The target is a DUF1801 domain-containing protein from Bacteroidota: MNQDKEATHFIEKAGEEQREILKLLRNLIAQAVPEAKEQFKWNRPVYGTQKDFSYLQTAKNYVTLGFFNFKKVDDPKRLLEGTGKQMRHIKISKKEDIKAELFSTMLHQAAKQSGN

The starting binder is an antibody Fv: VH: EVKLHQSGAELVNPGASVKISCKAPGYNVTLHFLEWVKQRPGHGLEWIGEILPSLDFINYNEKFKDKATFTADTSSNTAYMQLSSLTSDDSAVYYCAKPIRRYWGQGTTVTVSS VL: DIELTQSPSSMYASLGERVTITCKASQDISSVPNWFQQKPGKSPKTLIYHTTSLKDGVPSRFSGSGSGQDYSLIISSLEFEDMGIYYCLQGGDLPRTFGGGTKLELK

Predicted starting complex, target first:
């Protein structure tokens, strides 16, 4: 996976704890979806193949791992939050909140070309 | 295509420690998620934990938090697991693996003498 | 911890036979499971990841299916080289856990 310059700047400018979480999530996305392209859109890192499937964002006390279409993603742990028609996100407040294999599966599902 | 290489078999005394290495040619294991697994006859396979060394990310299985310690050496691109206070229950084959698509090391046999 | 119950624990099968090995989880584990094969004295060899994805170099006679709590590994036509022990693995919850294994022997 390529590293976008603006996405790198966004990550490097984050607060120390958020920066560590962002770096872990970027690494995880690259491992889960090696074919993904990183872009900077809507003031955040955005990840896509033929379509955008995920994004990273910061808030005061957490990092957001976002999904553009939650219907593609199994969420047995009920981690997904939000009220949008298709968009949901996971809030990550500390490194220990990162479930590497679960998140990898969710990212793989989100990136999968839909038959619908 | 990723080949994880582990250090060789160990014969150790009870109460001692052992340090198992894991690395791969052309692949810097310290930049990626790595996991450790224990295998004993009659006890199946047990997940010890995971690490991403370069980002200081470590998760231990609670069962092993006082037994295993994960470290890495960025100058040699090598990950390590140290097992402490060895007992006969620690005699097993230990694997490092790249999680998700699962590439397994060849295993390291540890035998704790009685 | 999530328990994975494999069935059967052992079996005999003939060359060319269709073999099904099942893995039942104590709770919903999403589509995370791996399946791997281990031969005596050898390290594990991953066959299937993400429930249905065939790892590169694995023969197409292997397939995986399932969702929720119920998952299967299928060998469409058994070959001599398929002897060994088969395991399922879930990583959707921590700690990651393994099935007890299924020993597959040829008649």

The site on the target combines a hydrophobic patch (Leu24, Leu28, Ile98, Ala100) bordered by Asn27 and Gln31, a helix carrying Glu101 and His108, and a loop bearing Asp74, Pro76 and Lys77. All structures and outcomes here are computed predictions, untested by experiment.

Binder residues are marked VH or VL, unmarked residues are the target's, and numbering is sequential along each chain. Each trial is compared with the baseline, the best design so far.

Is VH Ile100Pro/VL Asn34Gly tolerated without loss of affinity? No, predicted affinity falls, and the starting design remains the baseline. VH Ile100 rests against Ser104, whereas proline only grazes Ser104 and Glu101. Glycine gives up the faint contact of VL Asn34 with Glu101. Lost packing or altered backbone flexibility could be responsible.

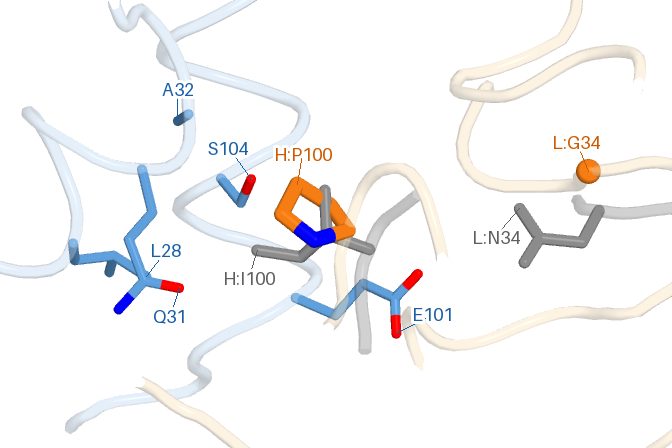
VH Ile100Pro/VL Asn34Gly near Gln31, Glu101 and Ser104, with old side chains gray, new ones orange and target residues blue. The close-ups each come from a single predicted structure, whose polar contacts are dashed; a bond that most other predictions lack is treated as absent in the text.

Would you call VH Pro99Leu/VL Val32Thr beneficial, detrimental or neutral? Beneficial, by prediction, and both mutations enter the baseline. VH Leu99 packs against Glu101, which proline hardly reached, while VL Thr32 keeps Thr105 and trades Glu101 for Leu102. VL His50 gains a hydrogen bond to Glu101, although VH Arg102 loses its salt bridge there. A closer fit along this helix may explain the gain, but neither mutation can claim it alone.

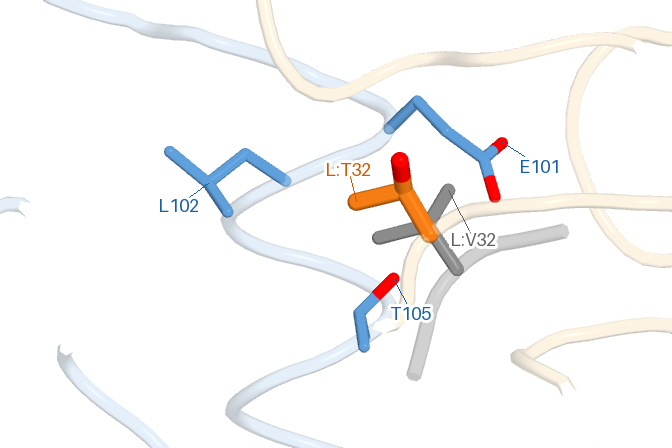
VL Val32Thr beside target Glu101, Leu102 and Thr105.

In what direction, if any, would VL Ser31Lys/Asn34Arg move binding? Predicted binding stays about where it is, and the baseline is kept. VL Lys31 replaces a hydrogen bond to Asp74 with a salt bridge, and VL Arg34 forms another with Glu101. Meanwhile, VH Ile100 leaves Ser104 and VH Arg101 leaves Pro34. These losses, and the cost of stripping water from charges, may cancel the new attractions.

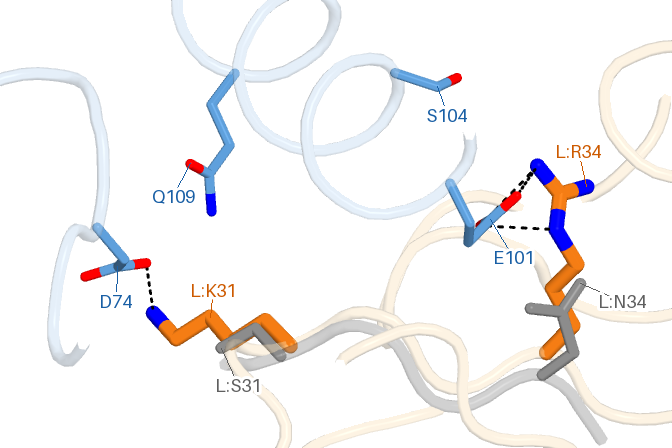
VL Ser31Lys/Asn34Arg with target Asp74, Glu101, Ser104 and Gln109.

Does binding survive VH Phe33Trp/Leu52Ile intact? No, it is predicted to weaken greatly, and the pair is dropped. Tryptophan keeps Ala100 but exchanges Leu28 for Leu24. VH Leu52 lies against Asn27, while isoleucine, branching nearer the backbone, only brushes it and Leu24. VH Asp56 also loses its backbone hydrogen bond to Lys95, and VH Phe57 loses Ile98, suggesting that CDR-H2 sits less well.

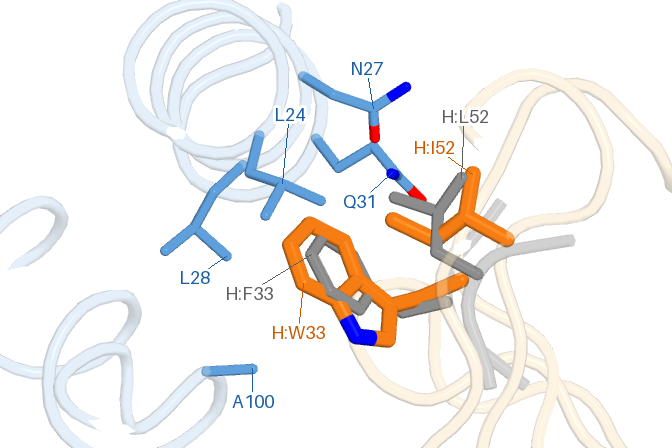
VH Phe33Trp/Leu52Ile among target Leu24, Asn27, Leu28 and Ala100.

Can the binder take VH Leu31Ser/VL Arg96Met without losing affinity? No, the predicted loss is large, so the baseline stands. VH Ser31 preserves the backbone hydrogen bond to Asn27. VL Met96 still touches Glu101 but cannot form arginine's salt bridge, and the acidic VH Glu35 now lies close to that glutamate. Removing a positive charge near two negative ones is the likely problem.

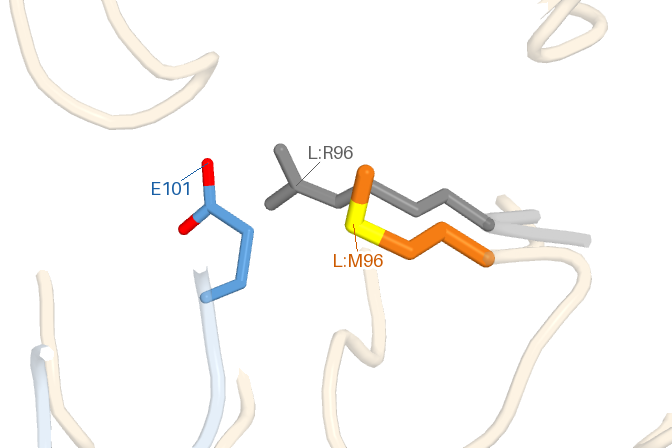
VL Arg96Met next to target Glu101.

Which label fits VL Gly92Ala/Arg96Lys: beneficial, detrimental or neutral? Beneficial for predicted binding, and this becomes the baseline. Lysine keeps both the packing and the salt bridge with Glu101, while alanine, like glycine, merely skims Lys77 and Leu102. VH Arg102 regains its bridge to Glu101, though VL His50 loses its hydrogen bond there and VH Glu35 comes close. Perhaps the smaller cation lets charges arrange better, but its effect is not isolated.

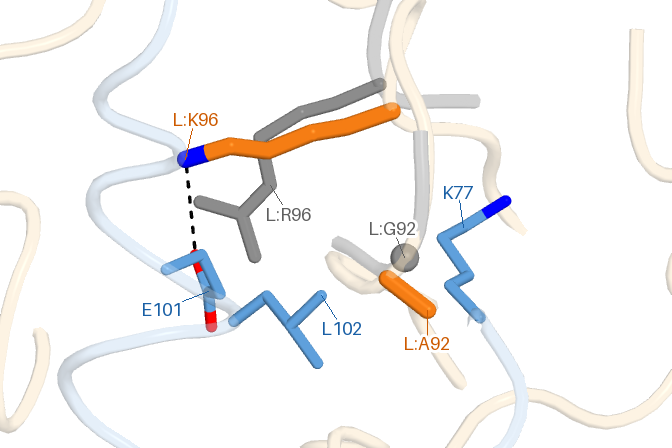
VL Gly92Ala/Arg96Lys with target Lys77, Glu101 and Leu102.

Which way, if at all, does VH His32Asn/Leu52Phe shift binding? Upward, in the prediction, and both mutations are carried forward. VH Phe52 covers Leu24 as well as Asn27, and VH Phe57 picks up Lys95. VH Asn32 has less contact with Gate-side residue Gln31 than histidine had. The ring's wider reach over the hydrophobic patch is therefore the more plausible cause, although the two mutations arrive together.

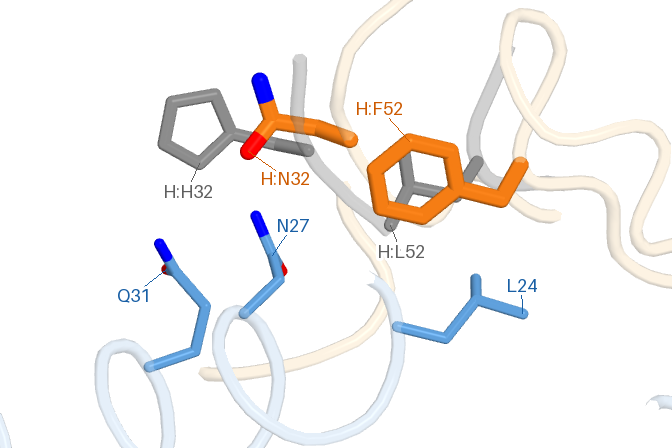
VH His32Asn/Leu52Phe beside target Leu24, Asn27 and Gln31.

Does binding come through VH Leu55Phe/Arg101Tyr unharmed? No, computed binding drops sharply, and neither is kept. VH Leu55 spans Glu20, Lys23 and Leu24, but phenylalanine misses Glu20. Tyrosine replaces arginine's contacts with Pro34 and the Gln31 backbone by a hydrogen bond to the Ala32 backbone. VH Asp56 loses Lys95 and VH Ile100 loses Ser104, so either ring may be displacing its neighbors.

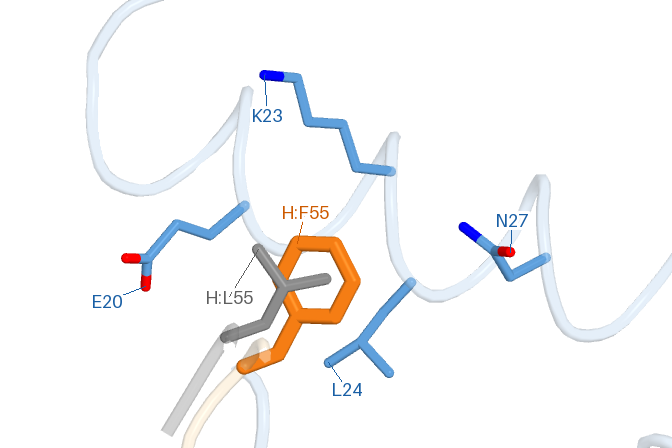
VH Leu55Phe with target Glu20, Lys23, Leu24 and Asn27.

Is VH Ser54Thr/VL Asp93Glu tolerated at no cost in affinity? Yes, predicted affinity is about unchanged, and the baseline stays. Neither serine nor threonine at VH 54 engages the target steadily, and either acid at VL 93 pairs with Lys77. That salt bridge apparently accommodates both side-chain lengths.

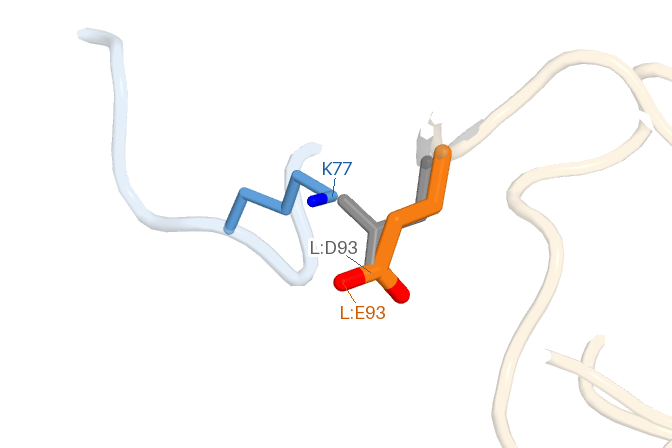
VL Asp93Glu next to target Lys77.

Is VH Phe57Arg/VL Ser31Tyr beneficial, detrimental or neutral? Detrimental, as modelled, and it is set aside. VH Phe57 lies against Leu24, Lys95 and Ile98. Arginine hydrogen-bonds to the backbones of the latter two but stops packing against Ile98. VL Tyr31 touches Asp74 without serine's hydrogen bond. The new polar bonds seem insufficient to repay what is lost.

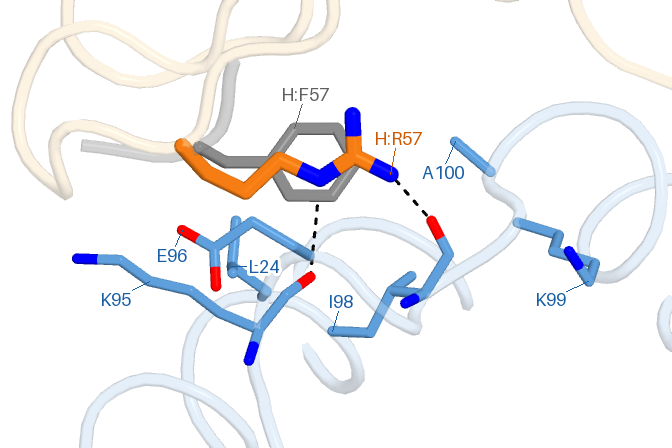
VH Phe57Arg among target Leu24, Lys95, Ile98 and Ala100.

Where, if anywhere, would VH Phe52Ile/VL Ser30Thr take binding? Far downward, by prediction, leaving the baseline in place. VL Thr30 meets Pro76 just as serine does. VH Ile52, however, scarcely reaches Leu24 and Asn27, and VH Phe33 also loses Leu24. Isoleucine here has now accompanied a large loss with different partners, which suggests that its shape fits poorly.

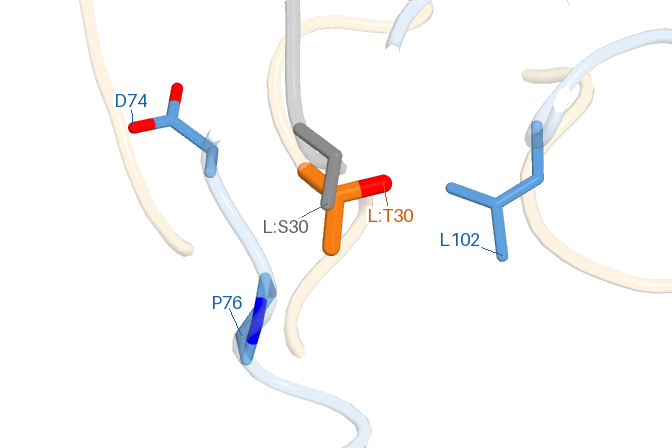
VL Ser30Thr with target Asp74, Pro76 and Leu102.

Does binding hold up under VH Leu99Met/VL Thr52Ser? Yes, it is predicted to remain essentially intact, though the pair is not adopted. Methionine settles against Ala100, which leucine only grazes in this baseline, while serine loses threonine's hydrogen bond to Lys112. The effects may offset each other, or both may be small.

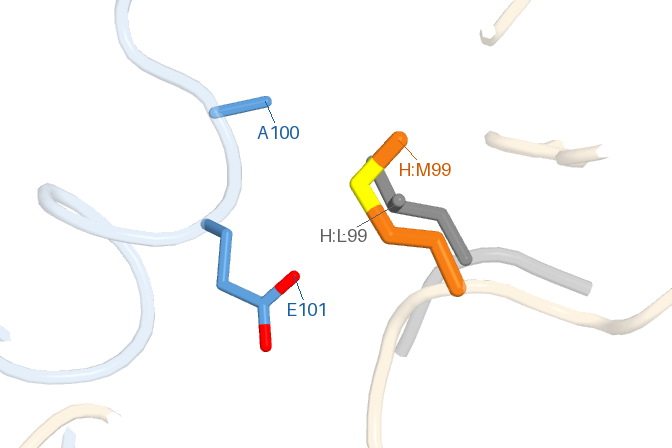
VH Leu99Met beside target Ala100 and Glu101.

Is affinity preserved with VH Asn32Thr/Arg101Trp? Yes, computed affinity is much the same, and the baseline is retained. VH 32 stays at the fringe of Asn27 and Gln31. Tryptophan gives up Pro34 and the Gln31 backbone for a hydrogen bond to Glu101. VH Leu99 packs more closely, while VH Arg102 loses its salt bridge. The contacts of VH Arg101 thus appear replaceable.

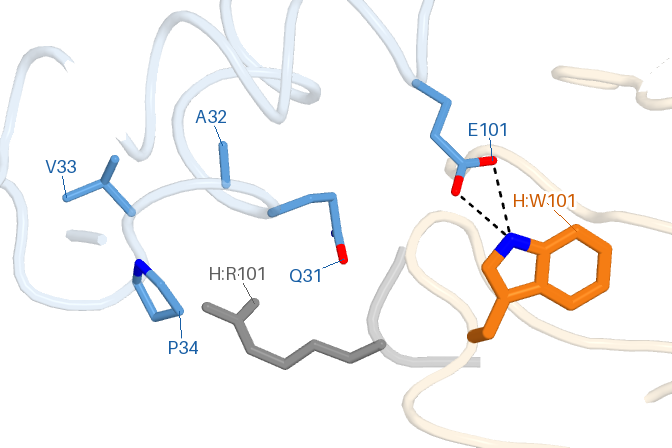
VH Arg101Trp with target Gln31, Pro34 and Glu101.

How would you class VH Arg101Ser/VL Lys96Asn: beneficial, detrimental or neutral? Detrimental to predicted binding, so neither stays. Serine hydrogen-bonds to Gln31 but loses Pro34, and asparagine forfeits the salt bridge and nearly all contact with Glu101. Since VH 101 can shed its charge in a neutral trial, suspicion falls more on VL 96, as it does with methionine there.

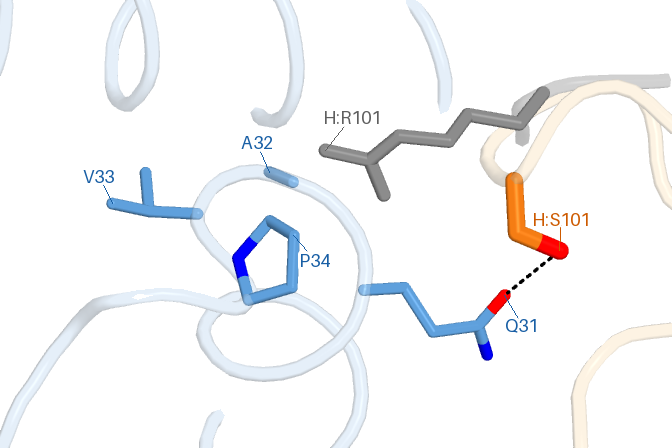
VH Arg101Ser near target Gln31, Ala32, Val33 and Pro34.

In what direction, if any, does VH Phe57Arg/VL Ser30Tyr push binding? Steeply downward in the prediction, and the baseline holds. Arginine again bonds to the backbones of Lys95 and Ile98, this time losing Leu24, while VH Phe33 loses Leu28. VL Tyr30 adds Lys77 to the existing Pro76 contact. A disturbed hydrophobic patch would fit both trials of VH Arg57, although tyrosine may contribute.

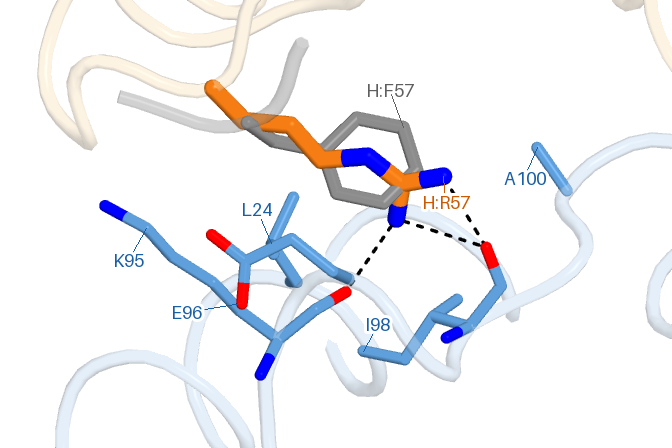
VH Phe57Arg with target Leu24, Lys95, Glu96 and Ile98.

Does binding survive VH Phe33Tyr/VL Ser53His intact? Yes, predicted binding is about level, and the baseline is unchanged. Tyrosine keeps the ring's contacts with Leu24, Asn27, Leu28 and Ala100 and adds a hydrogen bond to the Leu24 backbone. VL His53 leans against His108, where serine made a hydrogen bond. The bond gained may simply balance the bond lost.

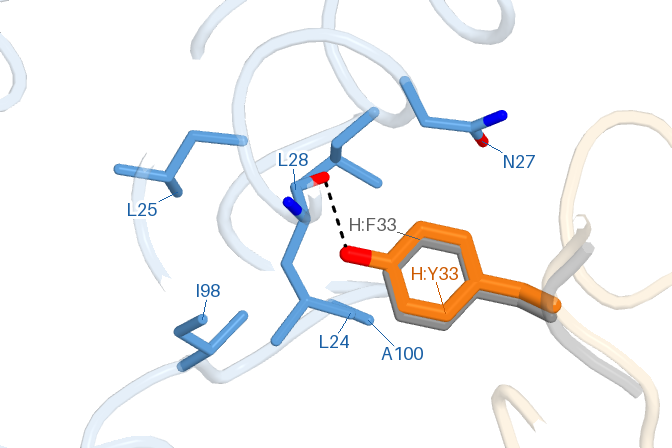
VH Phe33Tyr among target Leu24, Asn27, Leu28 and Ala100.

The best design overall carries VH His32Asn/Leu52Phe/Pro99Leu and VL Val32Thr/Gly92Ala/Arg96Lys. It is predicted to bind far better than the start, with a confidently modelled interface.

Its sequence is: VH: EVKLHQSGAELVNPGASVKISCKAPGYNVTLNFLEWVKQRPGHGLEWIGEIFPSLDFINYNEKFKDKATFTADTSSNTAYMQLSSLTSDDSAVYYCAKLIRRYWGQGTTVTVSS VL: DIELTQSPSSMYASLGERVTITCKASQDISSTPNWFQQKPGKSPKTLIYHTTSLKDGVPSRFSGSGSGQDYSLIISSLEFEDMGIYYCLQGADLPKTFGGGTKLELK

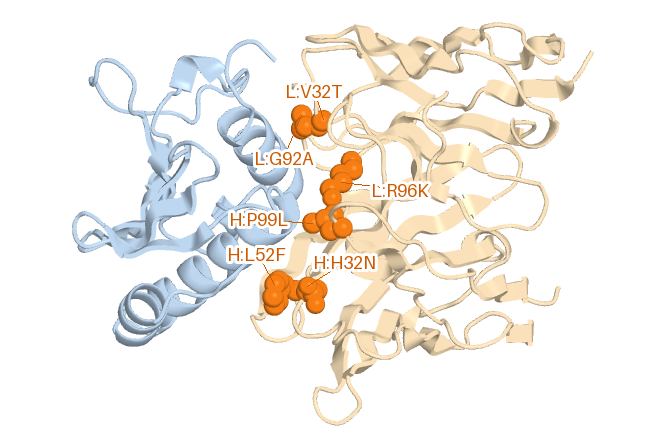
The whole final complex, with the target pale blue, the binder pale orange and side chains that differ from the start as orange spheres.

What, then, does this target want from a binder? The predictions favor aromatic rings over the patch around Leu24: phenylalanine at VH 52 and VH 57, and phenylalanine or tyrosine at VH 33, with VH Leu55 alongside. They also favor a positive charge at VL 96 facing Glu101, with lysine in the best design. Along the same helix, they accept leucine or methionine at VH 99, together with VH Ile100 and VL Thr32. Either acid at VL 93 serves Lys77.

The predictions argue most consistently against isoleucine at VH 52, arginine at VH 57 and an uncharged VL 96. VH Trp33, VH Phe55 and VH Pro100 are suspect on thinner evidence, and because every mutation comes with a partner, all these assignments are inferences. Extra salt bridges or hydrogen bonds bring no assured gain in predicted binding, especially when they displace hydrophobic packing.